Designing a minibinder against DNA-binding protein HB1

This site on DNA-binding protein HB1 presents a binder with several kinds of chemistry at once. It has aromatic and aliphatic side chains to cover, strand backbone available for hydrogen bonding, and a scattering of charges, mostly positive. The starting design, a 90-residue minibinder, meets it with two helices and a strand.

Target sequence: MAYNKSDLVSKIAQKSNLTKAQAEAAVNAFQDVFVEAMKSGEGLKLTGLFSAERVKRAARTGRNPRTGEQIDIPASYGVRISAGSLLKKAVTE

Starting binder sequence: SRIRMEVTVTPKKGKKGKMSAKQRRRARRIIRNAQRLIDEGNASGSERDLQSGITMATMELASLAAIAETADMEVEVDFTPVSDDELEHQ

All structures and binding effects described here are computed, and none has been measured in a laboratory. Each round mutates the best design so far, which I call the template.

1. Against the starting template, the E40H, A62L, D78L variant loses on predicted affinity. Originally, binder Glu40 grazes target Asn4, Ala62 on helix 2 sits against target Phe50, and Asp78 forms a salt bridge with target Arg57. The mutant cannot be placed reliably, so crowding by the larger Leu62 and loss of the charge pair are only possible explanations.

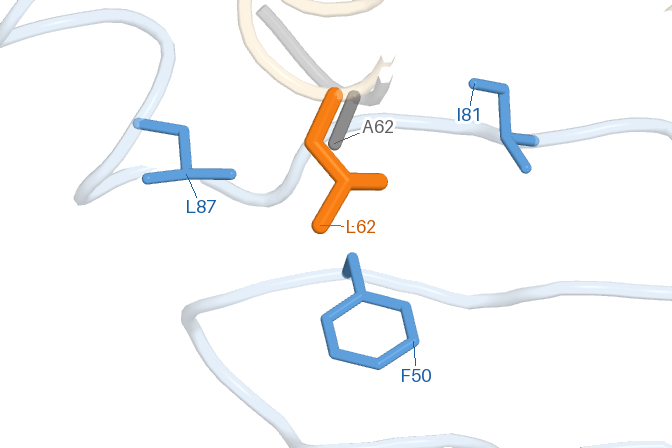
A62L near target Phe50, Ile81 and Leu87, with the old side chain gray, the new one orange and target residues blue. Here and below, any dashes link polar atoms that lie close in one sampled model; a bond that most other predictions lack is treated as absent in the text.

2. With N33R, R48M and E76P, the modelled hold on the target is far looser. In the template, binder Asn33 touches target Ala2, Arg48 pairs with target Asp32, and Glu76 pairs with target Arg57 and Arg80. No dependable complex emerges. The mutations remove complementary charges and put proline, which lacks a backbone NH, into strand 2, and either change could hurt.

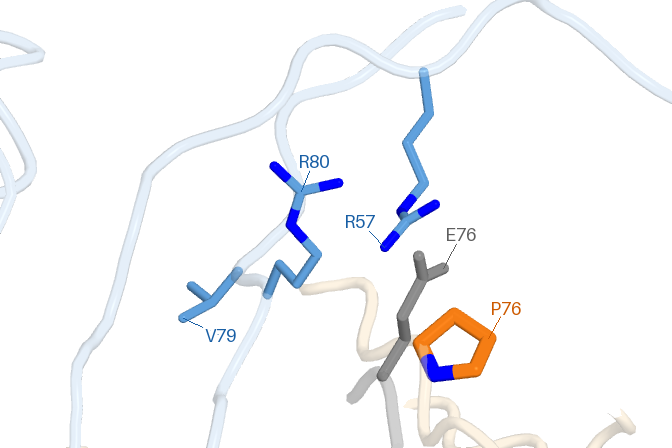
E76P beside target Arg57, Val79 and Arg80.

3. With S1H, E6N and Q51E in place, the binder is predicted to match the template, which stays. Binder positions 1 and 6 make no lasting target contact before or after. Glu51 keeps the glutamine's packing against target Val35, though it brings a like charge near target Asp32. A hydrogen bond to target Gln31 is lost at binder Ser52 and gained at Arg48.

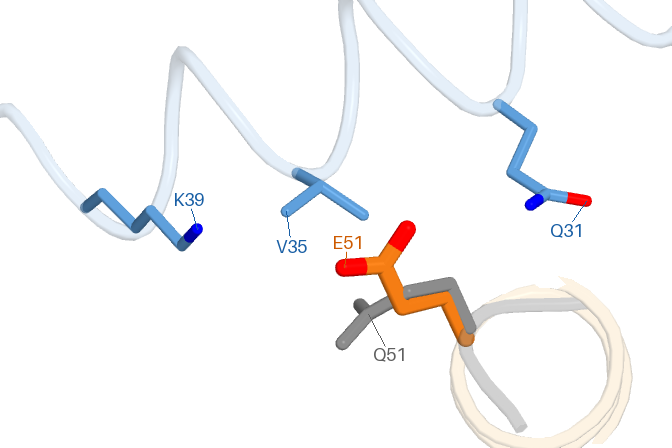
Q51E with target Gln31, Val35 and Lys39.

4. The L37F mutation leaves computed binding about the same and is not kept. On helix 1, binder Leu37 rests against target Asn4, and phenylalanine extends that contact to Ala2 and Tyr3. Binder Ser52 gains a hydrogen bond to target Lys5 while Met59 leaves target Phe50, so gains and losses may cancel.

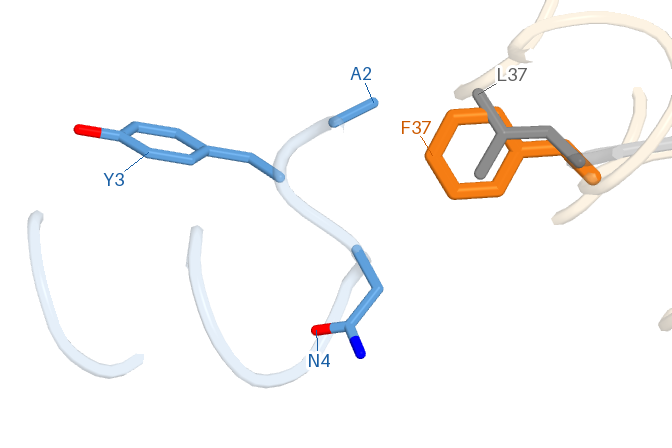
L37F alongside target Ala2, Tyr3 and Asn4.

5. The N33D, T55M variant wins on predicted affinity and becomes the template. Binder residue 33 still touches target Ala2, and Met55 on helix 2 meets the same target Phe30, Gln31 and Phe34 as the threonine did. Binder Arg48 and Ser52 gain hydrogen bonds to target Gln31 and Lys5, respectively, while Met59 loses target Phe30. Flexible, nonpolar methionine may fit the aromatic surface better, and aspartate may suit a basic target, but the two effects cannot be separated.

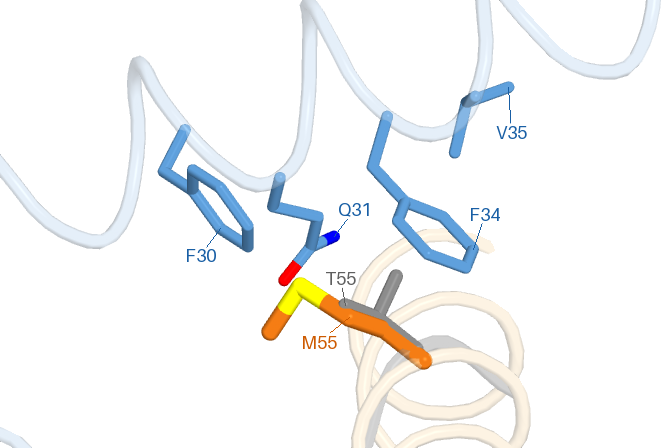
T55M among target Phe30, Gln31, Phe34 and Val35.

6. Judged against this new template, the Q51L variant has a looser predicted hold. Binder Gln51 lies against target Val35, whereas leucine only brushes target Gln31, and binder Arg26 also stops packing against target Val91. Branched leucine presumably lacks the reach that glutamine and glutamate share, and being more hydrophobic does not compensate.

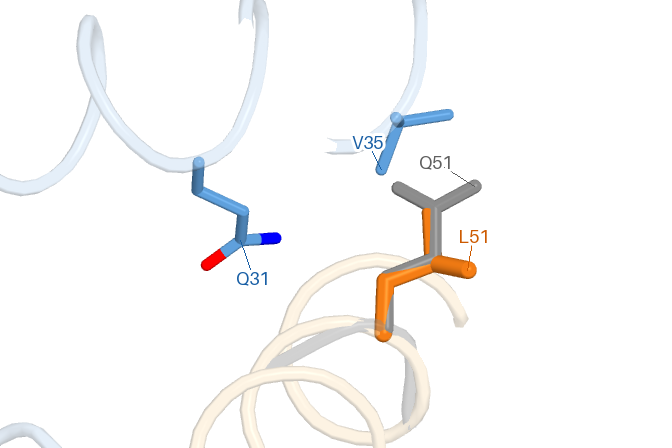
Q51L near target Gln31 and Val35.

7. Carrying L37I, S52H and E76Y, the binder is expected to fall far short of the template. Binder Ile37 loses target Asn4, and His52 keeps the hydrogen bond to target Gln31 but drops the one to Lys5. Tyr76 lies across target Val55, Arg57 and Arg80 without the glutamate's salt bridges. Binder Asp33 and Met56 also lose contacts near the target's N-terminus, so the damage may be spread over both regions.

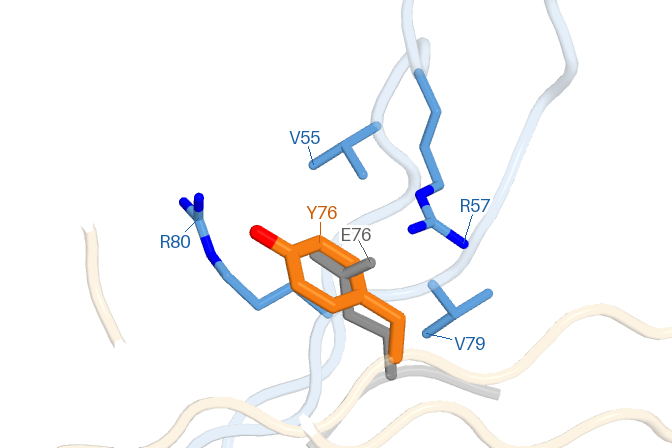
E76Y with target Val55, Arg57, Val79 and Arg80.

8. In the E60I, E74M mutant, predicted binding is preserved, and the template stays. Binder position 60 touches target Ala2 with either side chain. On strand 2, Met74 gives up the glutamate's salt bridge to target Arg80. That pairing looks dispensable here, perhaps because binder Glu76 engages the same arginine.

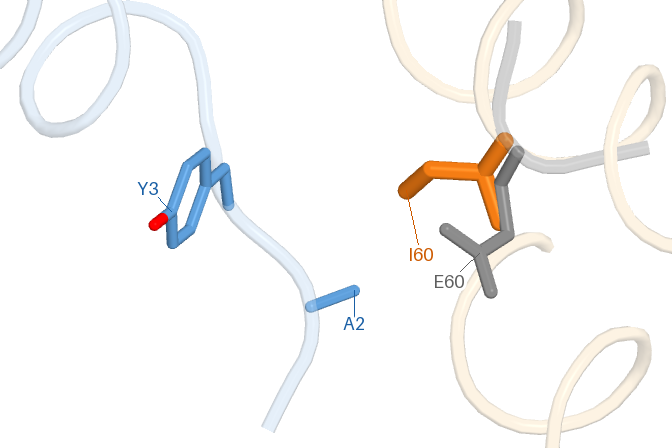
E60I next to target Ala2 and Tyr3.

9. The R26I variant ties on computed affinity and is not carried forward. Binder Arg26, on helix 1, leans on target Val91 and hydrogen bonds to its backbone, while isoleucine makes no persistent contact. Surface hydrogen bonds compete with water, which may explain why this one seems worth so little.

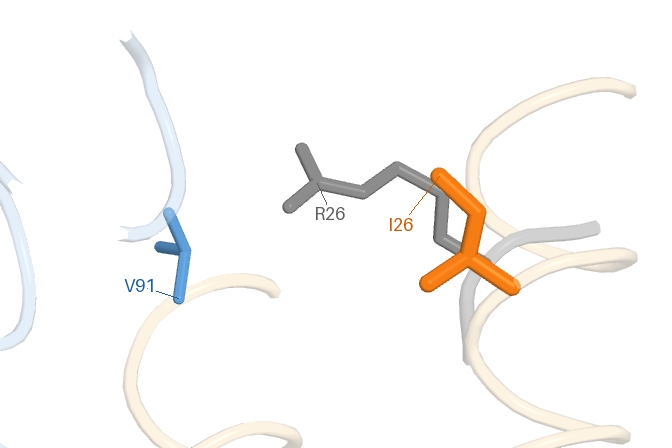
R26I near target Val91.

10. With D78W, the modelled hold is neither firmer nor looser, so aspartate stays. The binder exchanges a salt bridge to target Arg57 for broad tryptophan packing over target Val55, Lys56, Arg57, Tyr77 and Gly78. Arg57 also loses binder Glu76 and pairs with binder Glu6 instead. The added surface may merely offset the disturbed charge pairs.

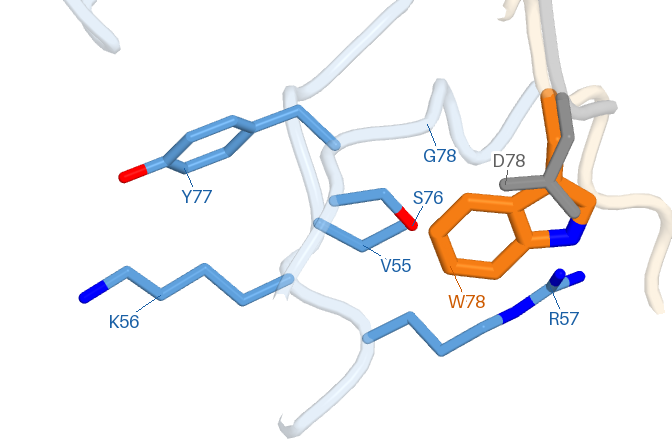
D78W against target Val55, Lys56, Arg57, Tyr77 and Gly78.

11. With V77Y in place, the binder is predicted to underperform the template by a wide margin. Binder Val77 pairs backbone to backbone with target Val79, and its side chain tucks against Val79 and Ile81. The mutant yields no trustworthy pose. A reasonable inference is that tyrosine is too large to fit while the strands remain paired.

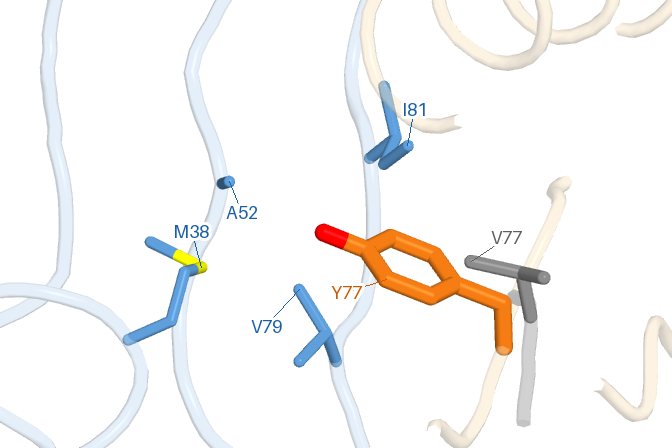
V77Y among target Met38, Ala52, Val79 and Ile81.

12. In the R26P, A66I, D78P mutant, computed binding is greatly diminished. Binder Ala66 normally nestles against target Leu87, Lys88 and Val91, with Arg26 reaching Val91 and Asp78 pairing with target Arg57. The mutant's placement is too uncertain to read contacts from. Prolines could distort helix 1 and strand 2, and isoleucine could overfill the alanine's space.

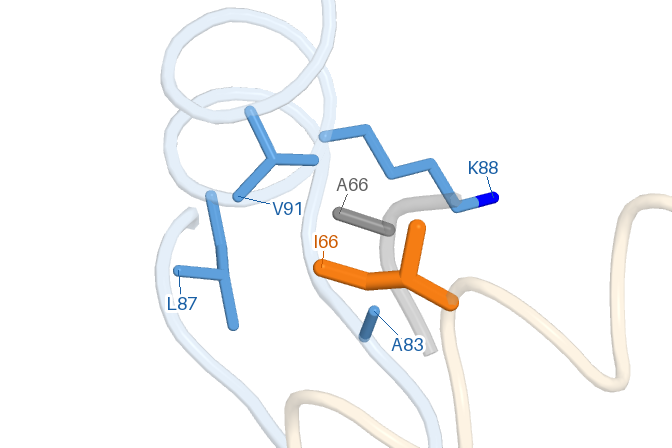
A66I facing target Ala83, Leu87, Lys88 and Val91.

13. The D33G, R48L, L61Y variant loses heavily on predicted affinity. Binder Gly33 scarcely reaches target Ala2, Leu48 keeps the backbone hydrogen bond with target Gln31 but loses the Asp32 salt bridge, and Tyr61 meets target Ile81 as leucine did. Among other shifts, packing against target Val79 passes from binder Val77 to Phe79. The lost charge, a helix-weakening glycine and the bulky ring are all plausible causes.

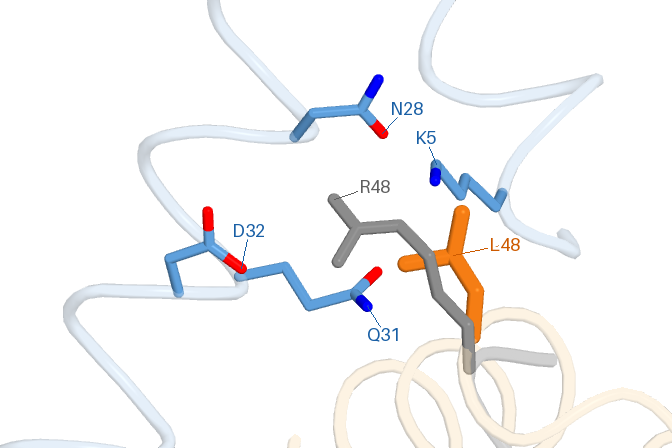
R48L with target Lys5, Asn28, Gln31 and Asp32.

14. The T58I variant has a firmer predicted hold and becomes the template. Both side chains sit on binder helix 2 against target Phe34 and Ile81. Isoleucine keeps threonine's branched shape but replaces its hydroxyl with a larger hydrocarbon group, probably filling this nonpolar spot better without the cost of burying a polar atom. Here the gain belongs to a single mutation.

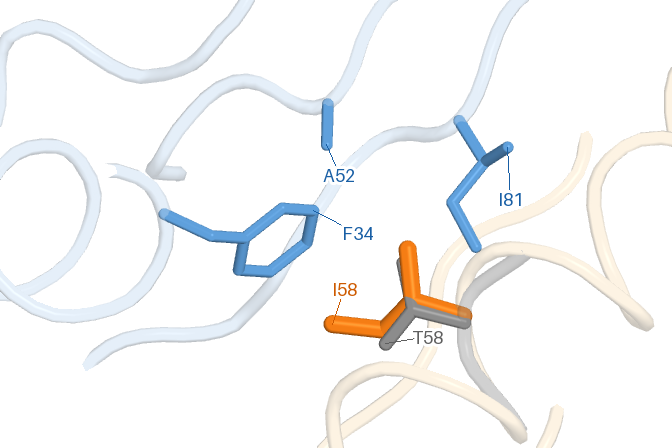
T58I beside target Phe34, Ala52 and Ile81.

15. With K12A, E60T and S63E, the binder is predicted to outbind the template, and all three are carried forward. Binder loop position 12 stays out of contact, Thr60 touches target Ala2 as glutamate did, and Glu63 skims target Val91 where serine skimmed Leu87 and Val91. These contacts do not explain the gain, although a more negative net charge might suit this basic target.

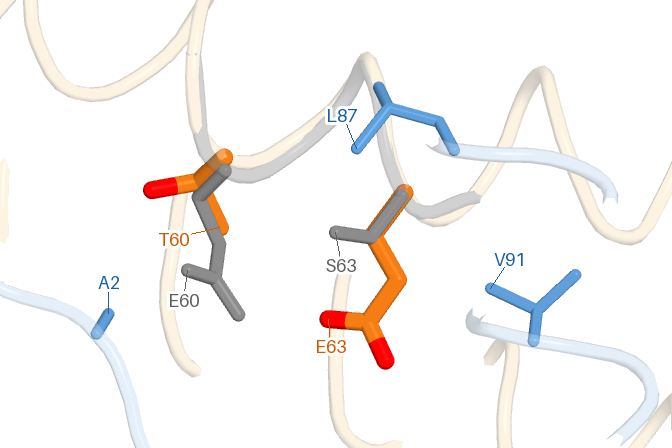
E60T and S63E with target Ala2, Leu87 and Val91.

16. The L50R mutation leaves predicted binding essentially unchanged and is not adopted. Although binder position 50 belongs to helix 2, neither leucine nor arginine steadily engages the target there, which is consistent with a tie.

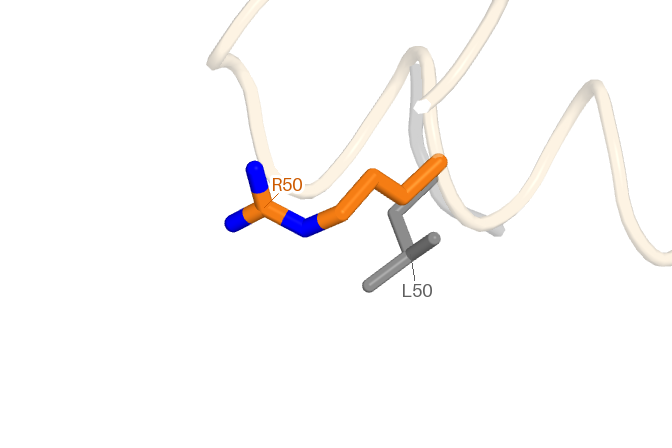
L50R, with no target residue close enough to draw.

17. Against the template, the Q51M, A65G variant loses substantially on computed affinity. Binder Met51 retains only a glancing contact with target Val35, and Gly65 gives up the alanine's packing against target Ile81 and Ser82. Binder Glu69 also loses target Ala83, and Val77 its packing against target Val79. Position 51 echoes round 6, while glycine may both leave a gap and loosen the helix.

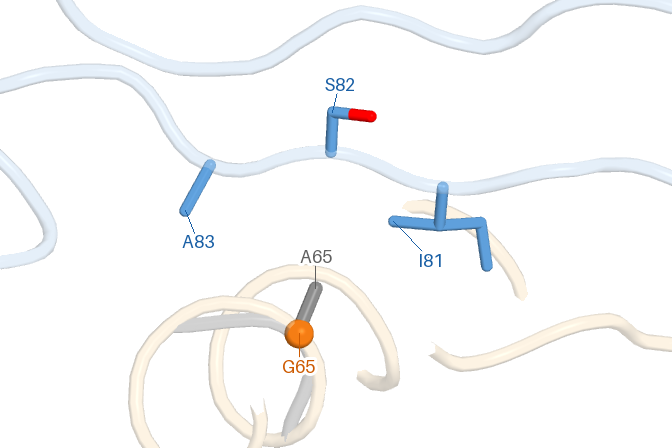
A65G near target Ile81, Ser82 and Ala83.

18. With D33F and L37Y, the modelled hold is far looser, and the template stays. Binder Phe33 still touches target Ala2, and Tyr37 keeps target Asn4 while adding a hydrogen bond to the Tyr3 backbone. However, binder Ser52 and Met56 lose packing against target Lys5 and Tyr3, respectively. Since phenylalanine alone is tolerated at 37, the trouble may lie with the hydroxyl, the change at 33, or their combination.

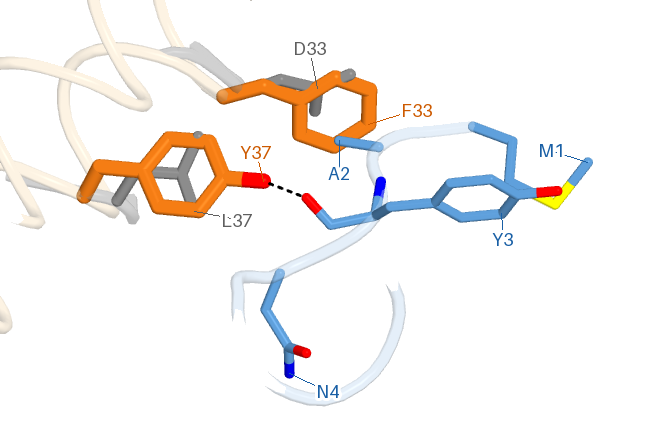
L37Y and D33F beside target Met1, Ala2, Tyr3 and Asn4.

The best design overall is the template from round 15, which carries K12A, N33D, T55M, T58I, E60T and S63E. It is predicted to bind far better than the starting design, with a confidently modelled interface.

Final binder sequence: SRIRMEVTVTPAKGKKGKMSAKQRRRARRIIRDAQRLIDEGNASGSERDLQSGIMMAIMTLAELAAIAETADMEVEVDFTPVSDDELEHQ

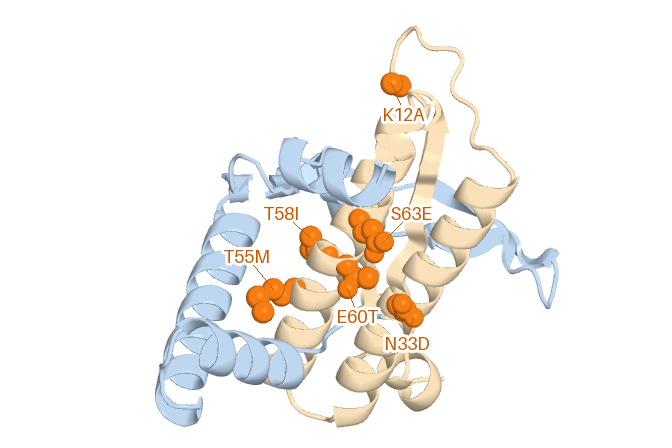
The final complex, with the target pale blue, the binder pale orange and side chains that differ from the start as orange spheres.

For this target, the predictions favor a closely fitted nonpolar face on binder helix 2. That means isoleucine at 58 against target Phe34 and Ile81 and, less certainly, methionine at 55 against target Phe30 and Phe34, supported by binder Met56, Met59 and Leu61. Alanine is the safest choice at binder positions 62, 65 and 66, though its replacements were tested only alongside other mutations. Binder position 51 does best with glutamine or glutamate, which keep contact with target Val35.

On strand 2, the predictions favor keeping binder Val75 and Val77 backbone-paired with target Ile81 and Val79, with a compact side chain at 77. Around this core, the best model places binder Glu76 by target Arg57 and Arg80, Arg48 by target Asp32, Glu69 by target Lys88, and a small polar Ser52 by target Lys5 and Gln31. Binder positions 26, 50, 74 and 78 appear more forgiving.

The clearest thing to avoid is a bulky ring at binder position 77. The combined mutations also argue against proline or glycine in the contacting helices, proline in the strand, and removing the charges at 48 and 76. Extra aromatic contact at the rim, as at 37 and 78, brings no predicted gain by itself.